# Designing a minibinder for primosomal replication protein n

A protein surface built largely from beta strands poses a double chemical problem. Its exposed backbone needs hydrogen-bond partners in the proper geometry, while its side chains, a mixture of hydrophobic, polar and charged groups, need compatible neighbours. Here that surface belongs to primosomal replication protein n from Nitrosomonas mobilis, and its partner is a 72-residue minibinder. All structures and binding outcomes here come from computation, with nothing measured in the laboratory.

Target sequence: MIAELELDHQSSQLEAGIQRQIICRLHVTGIADIAKKMISFGTGDHVKLTGFLTLKSRMSSQLVLHANSIEAVL

Starting binder: QAVPVEVLLIPAPAPDGSIENVIRIRILDYTPERERALRELLRRAGYRYRLVKRVLAADGEAFFEIELLANQ

A model of the two together, with the target as the first chain:
């Protein structure tokens, strides 16, 4: 079983005197038992993950967290 | 090239007093090589970030955590 999720942060920042919407996203993937836990989390949840961070492939500039744990932060 | 990390998606106060969600990344089992690798990964992926905490003690205790700002 493979699961994927996106951690999203969206904020407004003042840049050169103009209000701008900034989006910061981090892609997360997990397999087996971690994937089962990941599907129970959704929009608005606060989480703590551990894993290893790398690029999707040698030819990619996409950052990916390969999760080996996920839990709710209350 | 792969960096072991803890990642948090948590609420934090914004400068305007509102609450926004932030993404923080902490290096697990710190080494200078892992810090260099994390900085390079973020640079290659186009992330802007700020340093939240960096402590490097002579006795080997270390803490390195950043907050992601944007990936543009």
């Amino acid at each position: 079983m493979i699961a994927e999720l996106e951690l999203d942060h969206q904020s407004s920042q003042l840049e050169a005197g103009i209000q701008r919407q900034i989006i910061c996203r981090l892609h997360v993937t997990g397999i087996a038992d971690i994937a089962k836990k990941m599907i129970s989390f959704g929009t608005g949840d606060h989480v703590k993950l551990t894993g290893f961070l790398t690029l999707k492939s040698r030819m990619s500039s996409q950052l990916v967290l390969h999760a080996n744990s996920i839990e709710a932060v209350l | 090239q792969a960096v072991p990390v803890e990642v948090l998606l948590i609420p934090a106060p914004a400068p305007d007093g509102s609450i926004e969600n932030v993404i923080r990344i902490r290096i697990l089992d710190y080494t200078p090589e892992r810090e260099r690798a994390l900085r390079e990964l973020l640079r290659r992926a186009g992330y802007r970030y700020r340093l939240v905490k960096r402590v490097l003690a002579a006795d080997g205790e270390a803490f390195f955590e950043i907050e992601l700002l944007a990936n543009q």

In the starting model, the binder's first strand pairs with the target backbone: binder V3, V5, V7 and L9 hydrogen-bond to target L53, G51, L49 and V47, respectively. The binder's second and fourth strands, first helix and loops supply further contacts. Each round makes one swap in the best design so far and is judged against that design.

## Round 1

Problem: What happens with L to V at position 41, in the binder's first helix?

Solution: Predicted binding is about the same. Binder L41 rests against target L53, T54, L55 and L63, whereas the shorter valine reaches only L55 and L63. Binder I25 now meets target L53, which may compensate. The swap is not kept.

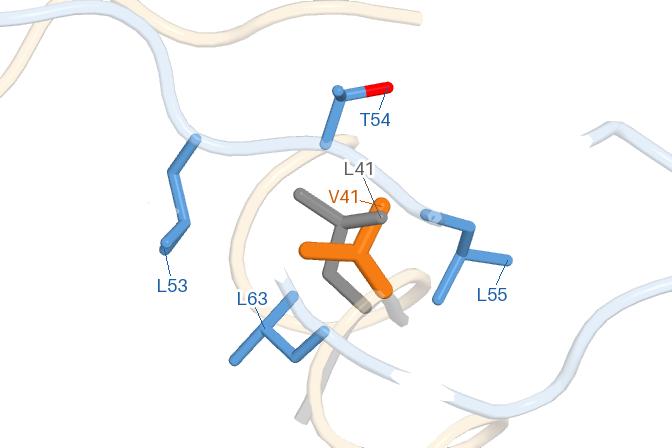
L to V at binder position 41, with the old side chain gray, the new one orange, and target L53, T54, L55 and L63 blue. Here and below, any dashes link polar atoms that lie close in one sampled model; only those that persist from model to model count as bonds in the text.

## Round 2

Problem: How does N to F at position 71, in a loop near the binder's end, affect binding?

Solution: The prediction hardly moves. Binder N71 hydrogen-bonds to the backbone of target R25, while phenylalanine, lacking a polar side chain, only grazes target I23. That bond appears dispensable in this design, but N71 stays.

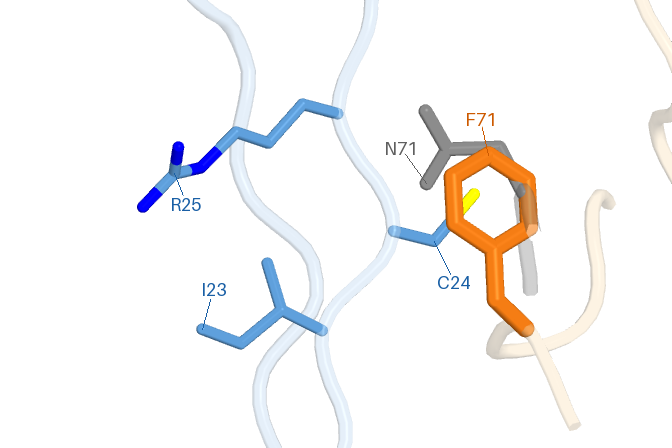
N to F at binder position 71, with target I23, C24 and R25.

## Round 3

Problem: What follows from L to I at position 69, in the binder's fourth strand?

Solution: This swap is predicted to boost binding. Both side chains only brush target H9, I22 and C24, so direct contacts do not explain the gain. Elsewhere, binder I23 gains contact with target D8, and binder N71 with target C24. Isoleucine branches close to the backbone and suits strands, so it may help indirectly in this setting. The I69 variant becomes the best design so far.

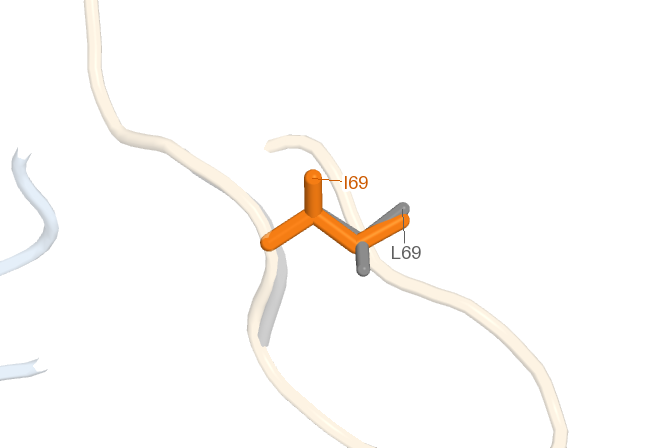
L to I at binder position 69, with no target residue near enough to draw.

## Round 4

Problem: What is the effect of D to G at position 59, in a binder loop?

Solution: Modelled binding is essentially unchanged. Neither residue keeps a lasting contact with the target, which probably explains why removing the charge and adding flexibility matter little. D59 remains.

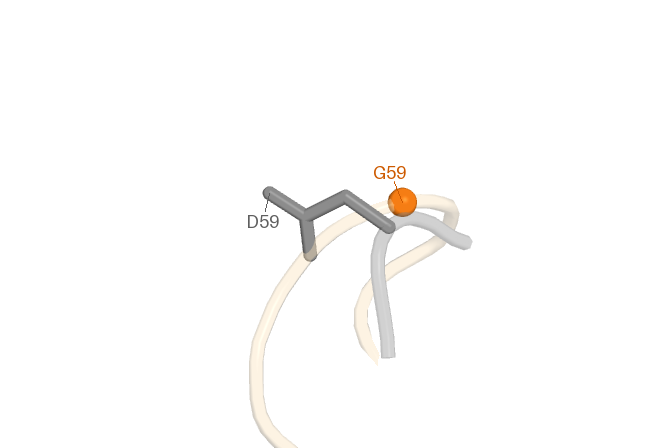
D to G at binder position 59, with no target residue close enough to show.

## Round 5

Problem: How does the design fare with Y to V at position 47, another binder loop site?

Solution: Valine is predicted to diminish binding. Binder Y47 lies against target C24 and L63 and hydrogen-bonds to the backbone of target R25. Valine retains only the L63 contact, suggesting that tyrosine's reach and hydroxyl help span this patch.

Contacts also disappear between binder E20 and target H9, binder I23 and target D8, and binder L41 and target L63. New ones from binder V7 to target L49 and binder A45 to target L63 apparently fail to compensate. Y47 stays.

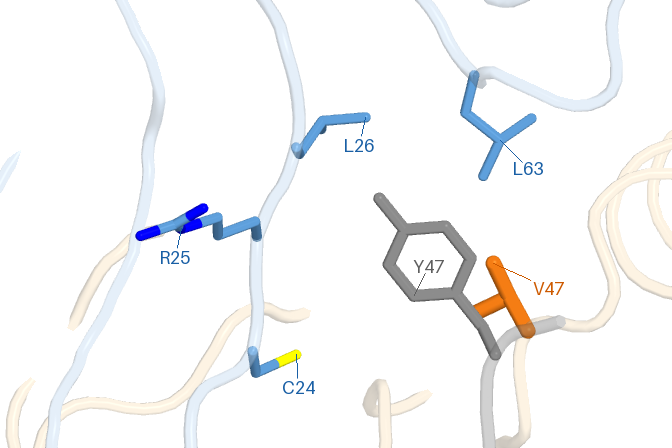
Y to V at binder position 47, with target C24, R25, L26 and L63.

## Round 6

Problem: What does I to P at position 69 do in the binder's fourth strand?

Solution: The swap is expected to diminish binding. Binder I69 skims target H9, I22 and C24, and proline skims only C24. Nearby, binder N71 loses both its contact with target C24 and its bond to the target R25 backbone. Binder I23 also leaves target D8, although binder V7 gains target L49. Proline restricts the backbone and lacks an amide hydrogen, so it may distort the strand and displace the following loop. I69 is retained.

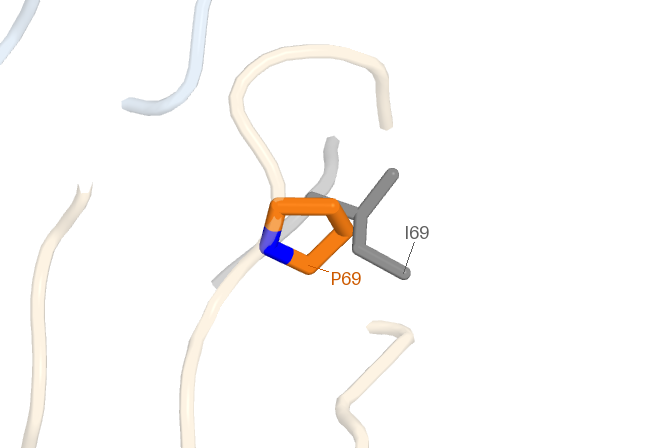
I to P at binder position 69, with no target residue within drawing range.

## Round 7

Problem: What comes of N to Y at position 71, in the binder's terminal loop?

Solution: Tyrosine here is predicted to diminish binding. Binder N71 sits against target C24 and bonds to the target R25 backbone, while tyrosine makes only glancing contact with target I23, C24 and R25. Binder E20 gains target S11, but binder N21 loses its backbone hydrogen bond to target H9.

Phenylalanine also gives up the bond to target R25 in round 2, at no predicted cost, so that loss alone is an incomplete explanation. The disturbance at binder N21, or the contact with target C24 acquired since then, may account for the difference. N71 stays.

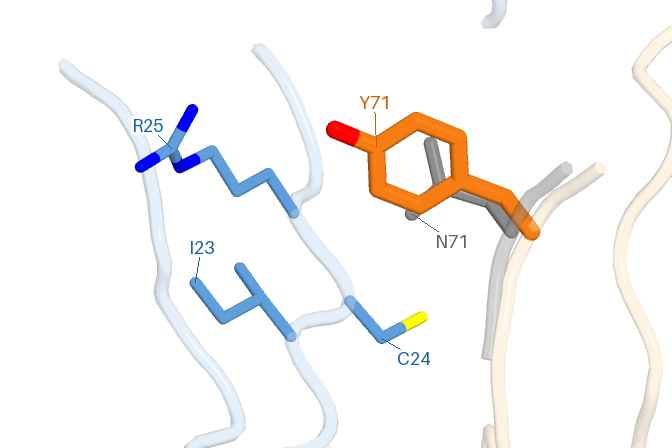
N to Y at binder position 71, with target I23, C24 and R25.

## Round 8

Problem: How does binding respond to L to Y at position 9, in the binder's first strand?

Solution: The change is predicted to boost binding. Binder L9 contributes a backbone hydrogen bond with target V47. Tyrosine preserves it, settles against target L7, D8 and H46, and hydrogen-bonds to the backbone of target D8. Meanwhile, binder V7 gains target L49 and binder I23 loses target D8.

A broad ring with a polar tip plausibly suits this patch, which offers both nonpolar surface and an accessible backbone group. Y9 joins I69 in the best design so far.

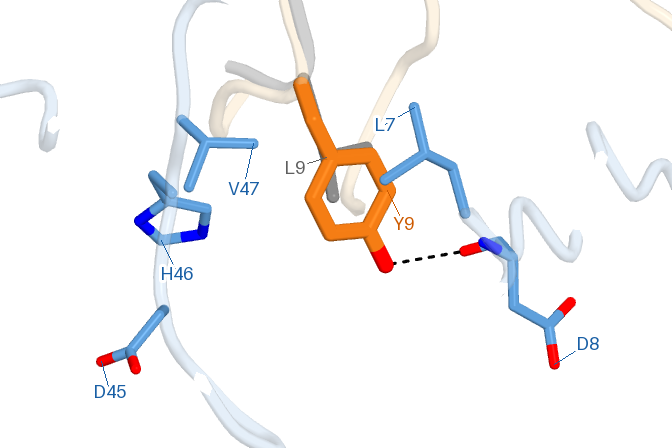
L to Y at binder position 9, with target L7, D8, D45, H46 and V47.

## Round 9

Problem: With binder Y9 in place, what does I to L at position 69 do?

Solution: Restoring leucine leaves predicted binding about level. Isoleucine lightly touches target H9, Q13, I22 and C24, and leucine does likewise except at Q13. The advantage seen in round 3 may therefore depend on the surrounding sequence. I69 is still carried forward.

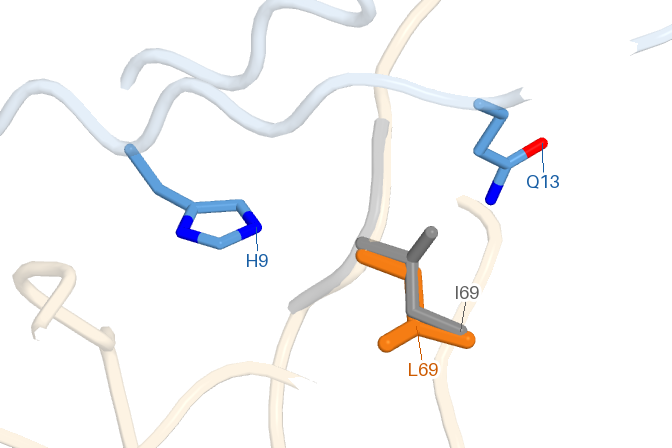
I to L at binder position 69, with target H9 and Q13.

## Round 10

Problem: What results from E to H at position 20, in the binder's second strand?

Solution: No clear change in binding is predicted. Both residues lean on target H9, and histidine adds a hydrogen bond to the backbone of target Q10. Such a bond may gain little if it merely replaces bonds to water. E20 remains.

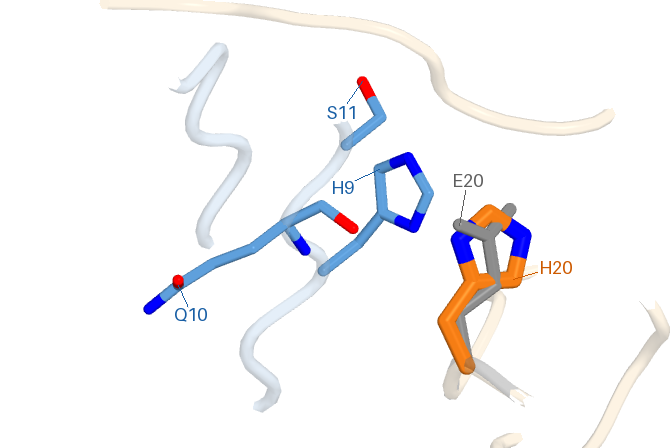
E to H at binder position 20, with target H9, Q10 and S11.

## Round 11

Problem: How does A to S at position 70, in the binder's fourth strand, turn out?

Solution: Computed binding holds steady. Either small residue only grazes target I22, I23 and C24, and the added hydroxyl finds no hydrogen-bond partner on the target. A70 stays.

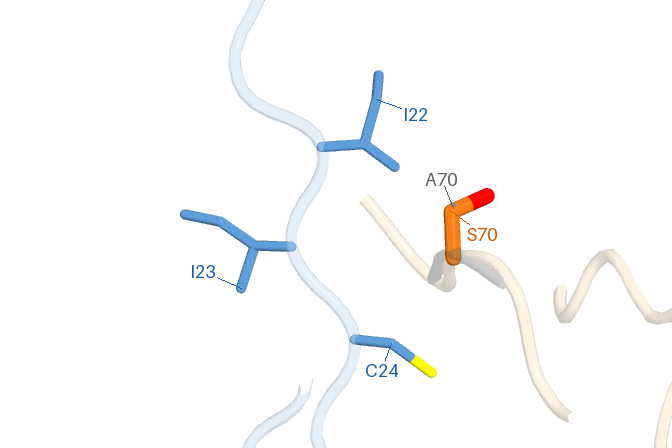
A to S at binder position 70, with target I22, I23 and C24.

## Round 12

Problem: What is the effect of R to T at position 44, in the binder's first helix?

Solution: The two designs are predicted to bind similarly. Arginine and threonine both contact target L55, suggesting that this leucine needs only some nonpolar surface from its neighbour, without a long chain or positive charge. R44 is retained.

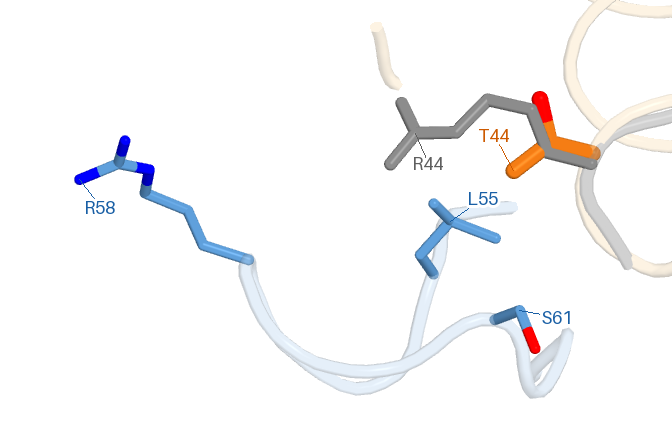
R to T at binder position 44, with target L55, R58 and S61.

## Round 13

Problem: What happens with Y to E at position 9, in the binder's first strand?

Solution: Glutamate is predicted to diminish binding sharply. It keeps the backbone pairing with target V47, the contact with target L7 and a hydrogen bond to the target D8 backbone. However, the ring's contacts with target D8 and H46 vanish, and a negative charge now sits close to that of D8. Binder I10 also loses target V73 and binder N71 loses target C24, while binder I23 regains target D8.

Since the hydrogen bonds at this position survive, charge repulsion and lost packing are the likely causes. Y9 stays.

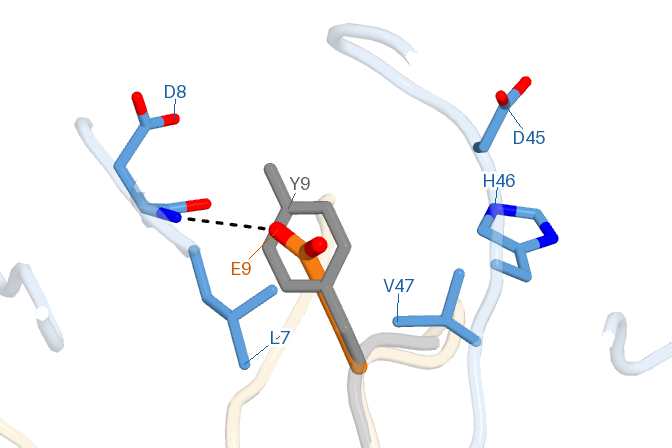
Y to E at binder position 9, with target L7, D8, D45, H46 and V47.

## Round 14

Problem: How does the design respond to E to L at position 6, also in the binder's first strand?

Solution: Predicted binding is much as before. Both side chains lie against target K48 and T50. Glutamate's negative charge seems to offer no net advantage over leucine, despite the neighbouring lysine. E6 remains.

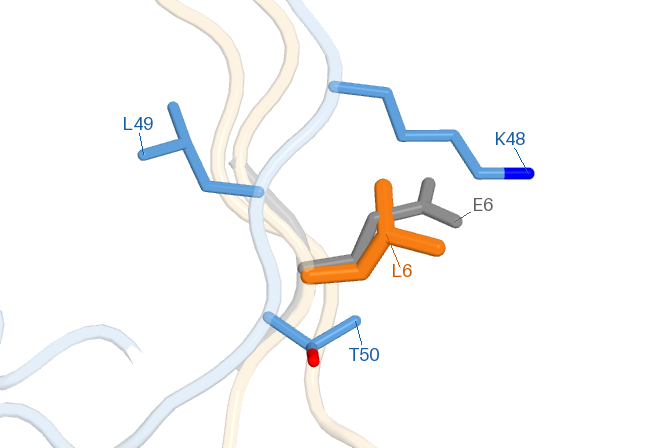
E to L at binder position 6, with target K48, L49 and T50.

## Round 15

Problem: What follows from Q to H at position 1, the start of the binder chain?

Solution: The swap is neutral for modelled binding. Both residues make only faint contact with target L53 and T54, as fits a chain end at the fringe of the interface. Q1 stays.

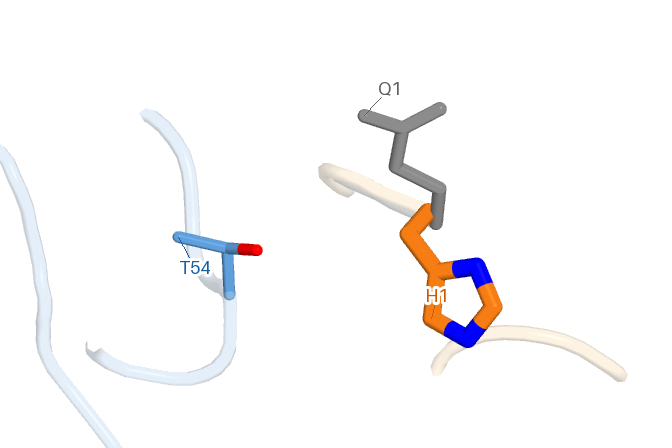
Q to H at binder position 1, with target T54.

## Round 16

Problem: What does I to R at position 23 do in the binder's second strand?

Solution: Arginine is predicted to diminish binding. Binder I23 nestles against target L7, H9 and L26. Arginine keeps L7 and H9 but trades L26 for target C24, hydrogen-bonding to its backbone, while binder N71 loses its own contact with C24. The new bond probably cannot repay the lost packing and the cost of placing a charge among hydrophobic groups. The swap is not kept.

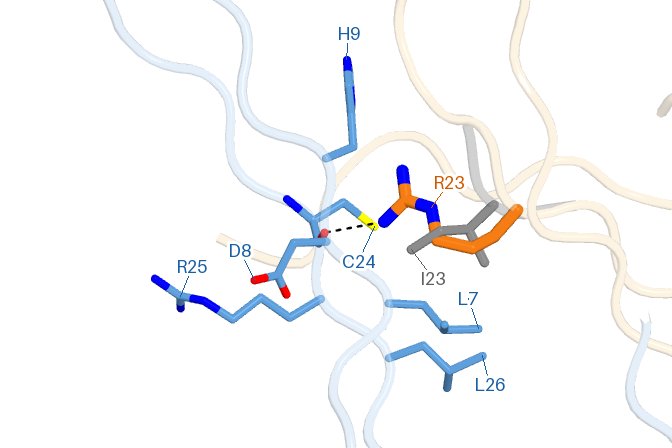
I to R at binder position 23, with target L7, D8, H9, C24, R25 and L26.

## The resulting design

The best design overall carries L to I at position 69 and L to Y at position 9. It is predicted to bind better than the starting design, and its interface is modelled with confidence.

Final binder: QAVPVEVLYIPAPAPDGSIENVIRIRILDYTPERERALRELLRRAGYRYRLVKRVLAADGEAFFEIELIANQ

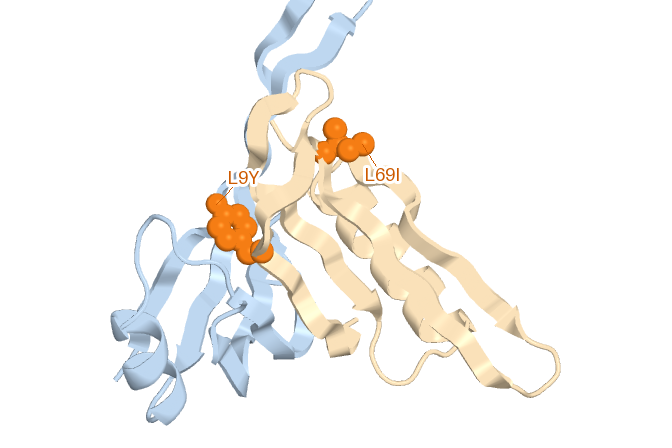
The whole final complex, with the target pale blue, the binder pale orange, and the changed binder side chains Y9 and I69 as orange spheres.

## What this target wants from a binder

The predictions favor a binder strand paired with the target backbone from V47 to L53, with hydrophobic side chains such as binder V5 and V7 covering the target's leucines. At binder position 9, tyrosine is the best residue tried, offering a ring to target L7, D8 and H46 along with a hydrogen bond to the D8 backbone. Binder position 23 favors hydrophobic isoleucine over arginine, and position 47 favors tyrosine, long enough to span target C24 and L63 and able to bond to the R25 backbone.

Nearer the edge, binder position 69 accepts isoleucine or leucine, with isoleucine ahead only before Y9 is present. Neither aromatic residue tried improves on binder N71. Binder positions 1, 6, 20, 41, 44, 59 and 70 each tolerate the one swap tested, without predicted gain.

Above all, the predictions argue against an acidic residue at binder position 9, beside target D8. They also disfavor arginine at binder position 23, a short side chain such as valine at 47, proline at 69 and tyrosine at 71. An added hydrogen bond is not enough by itself, and the models favor one that comes with close packing and compatible charge.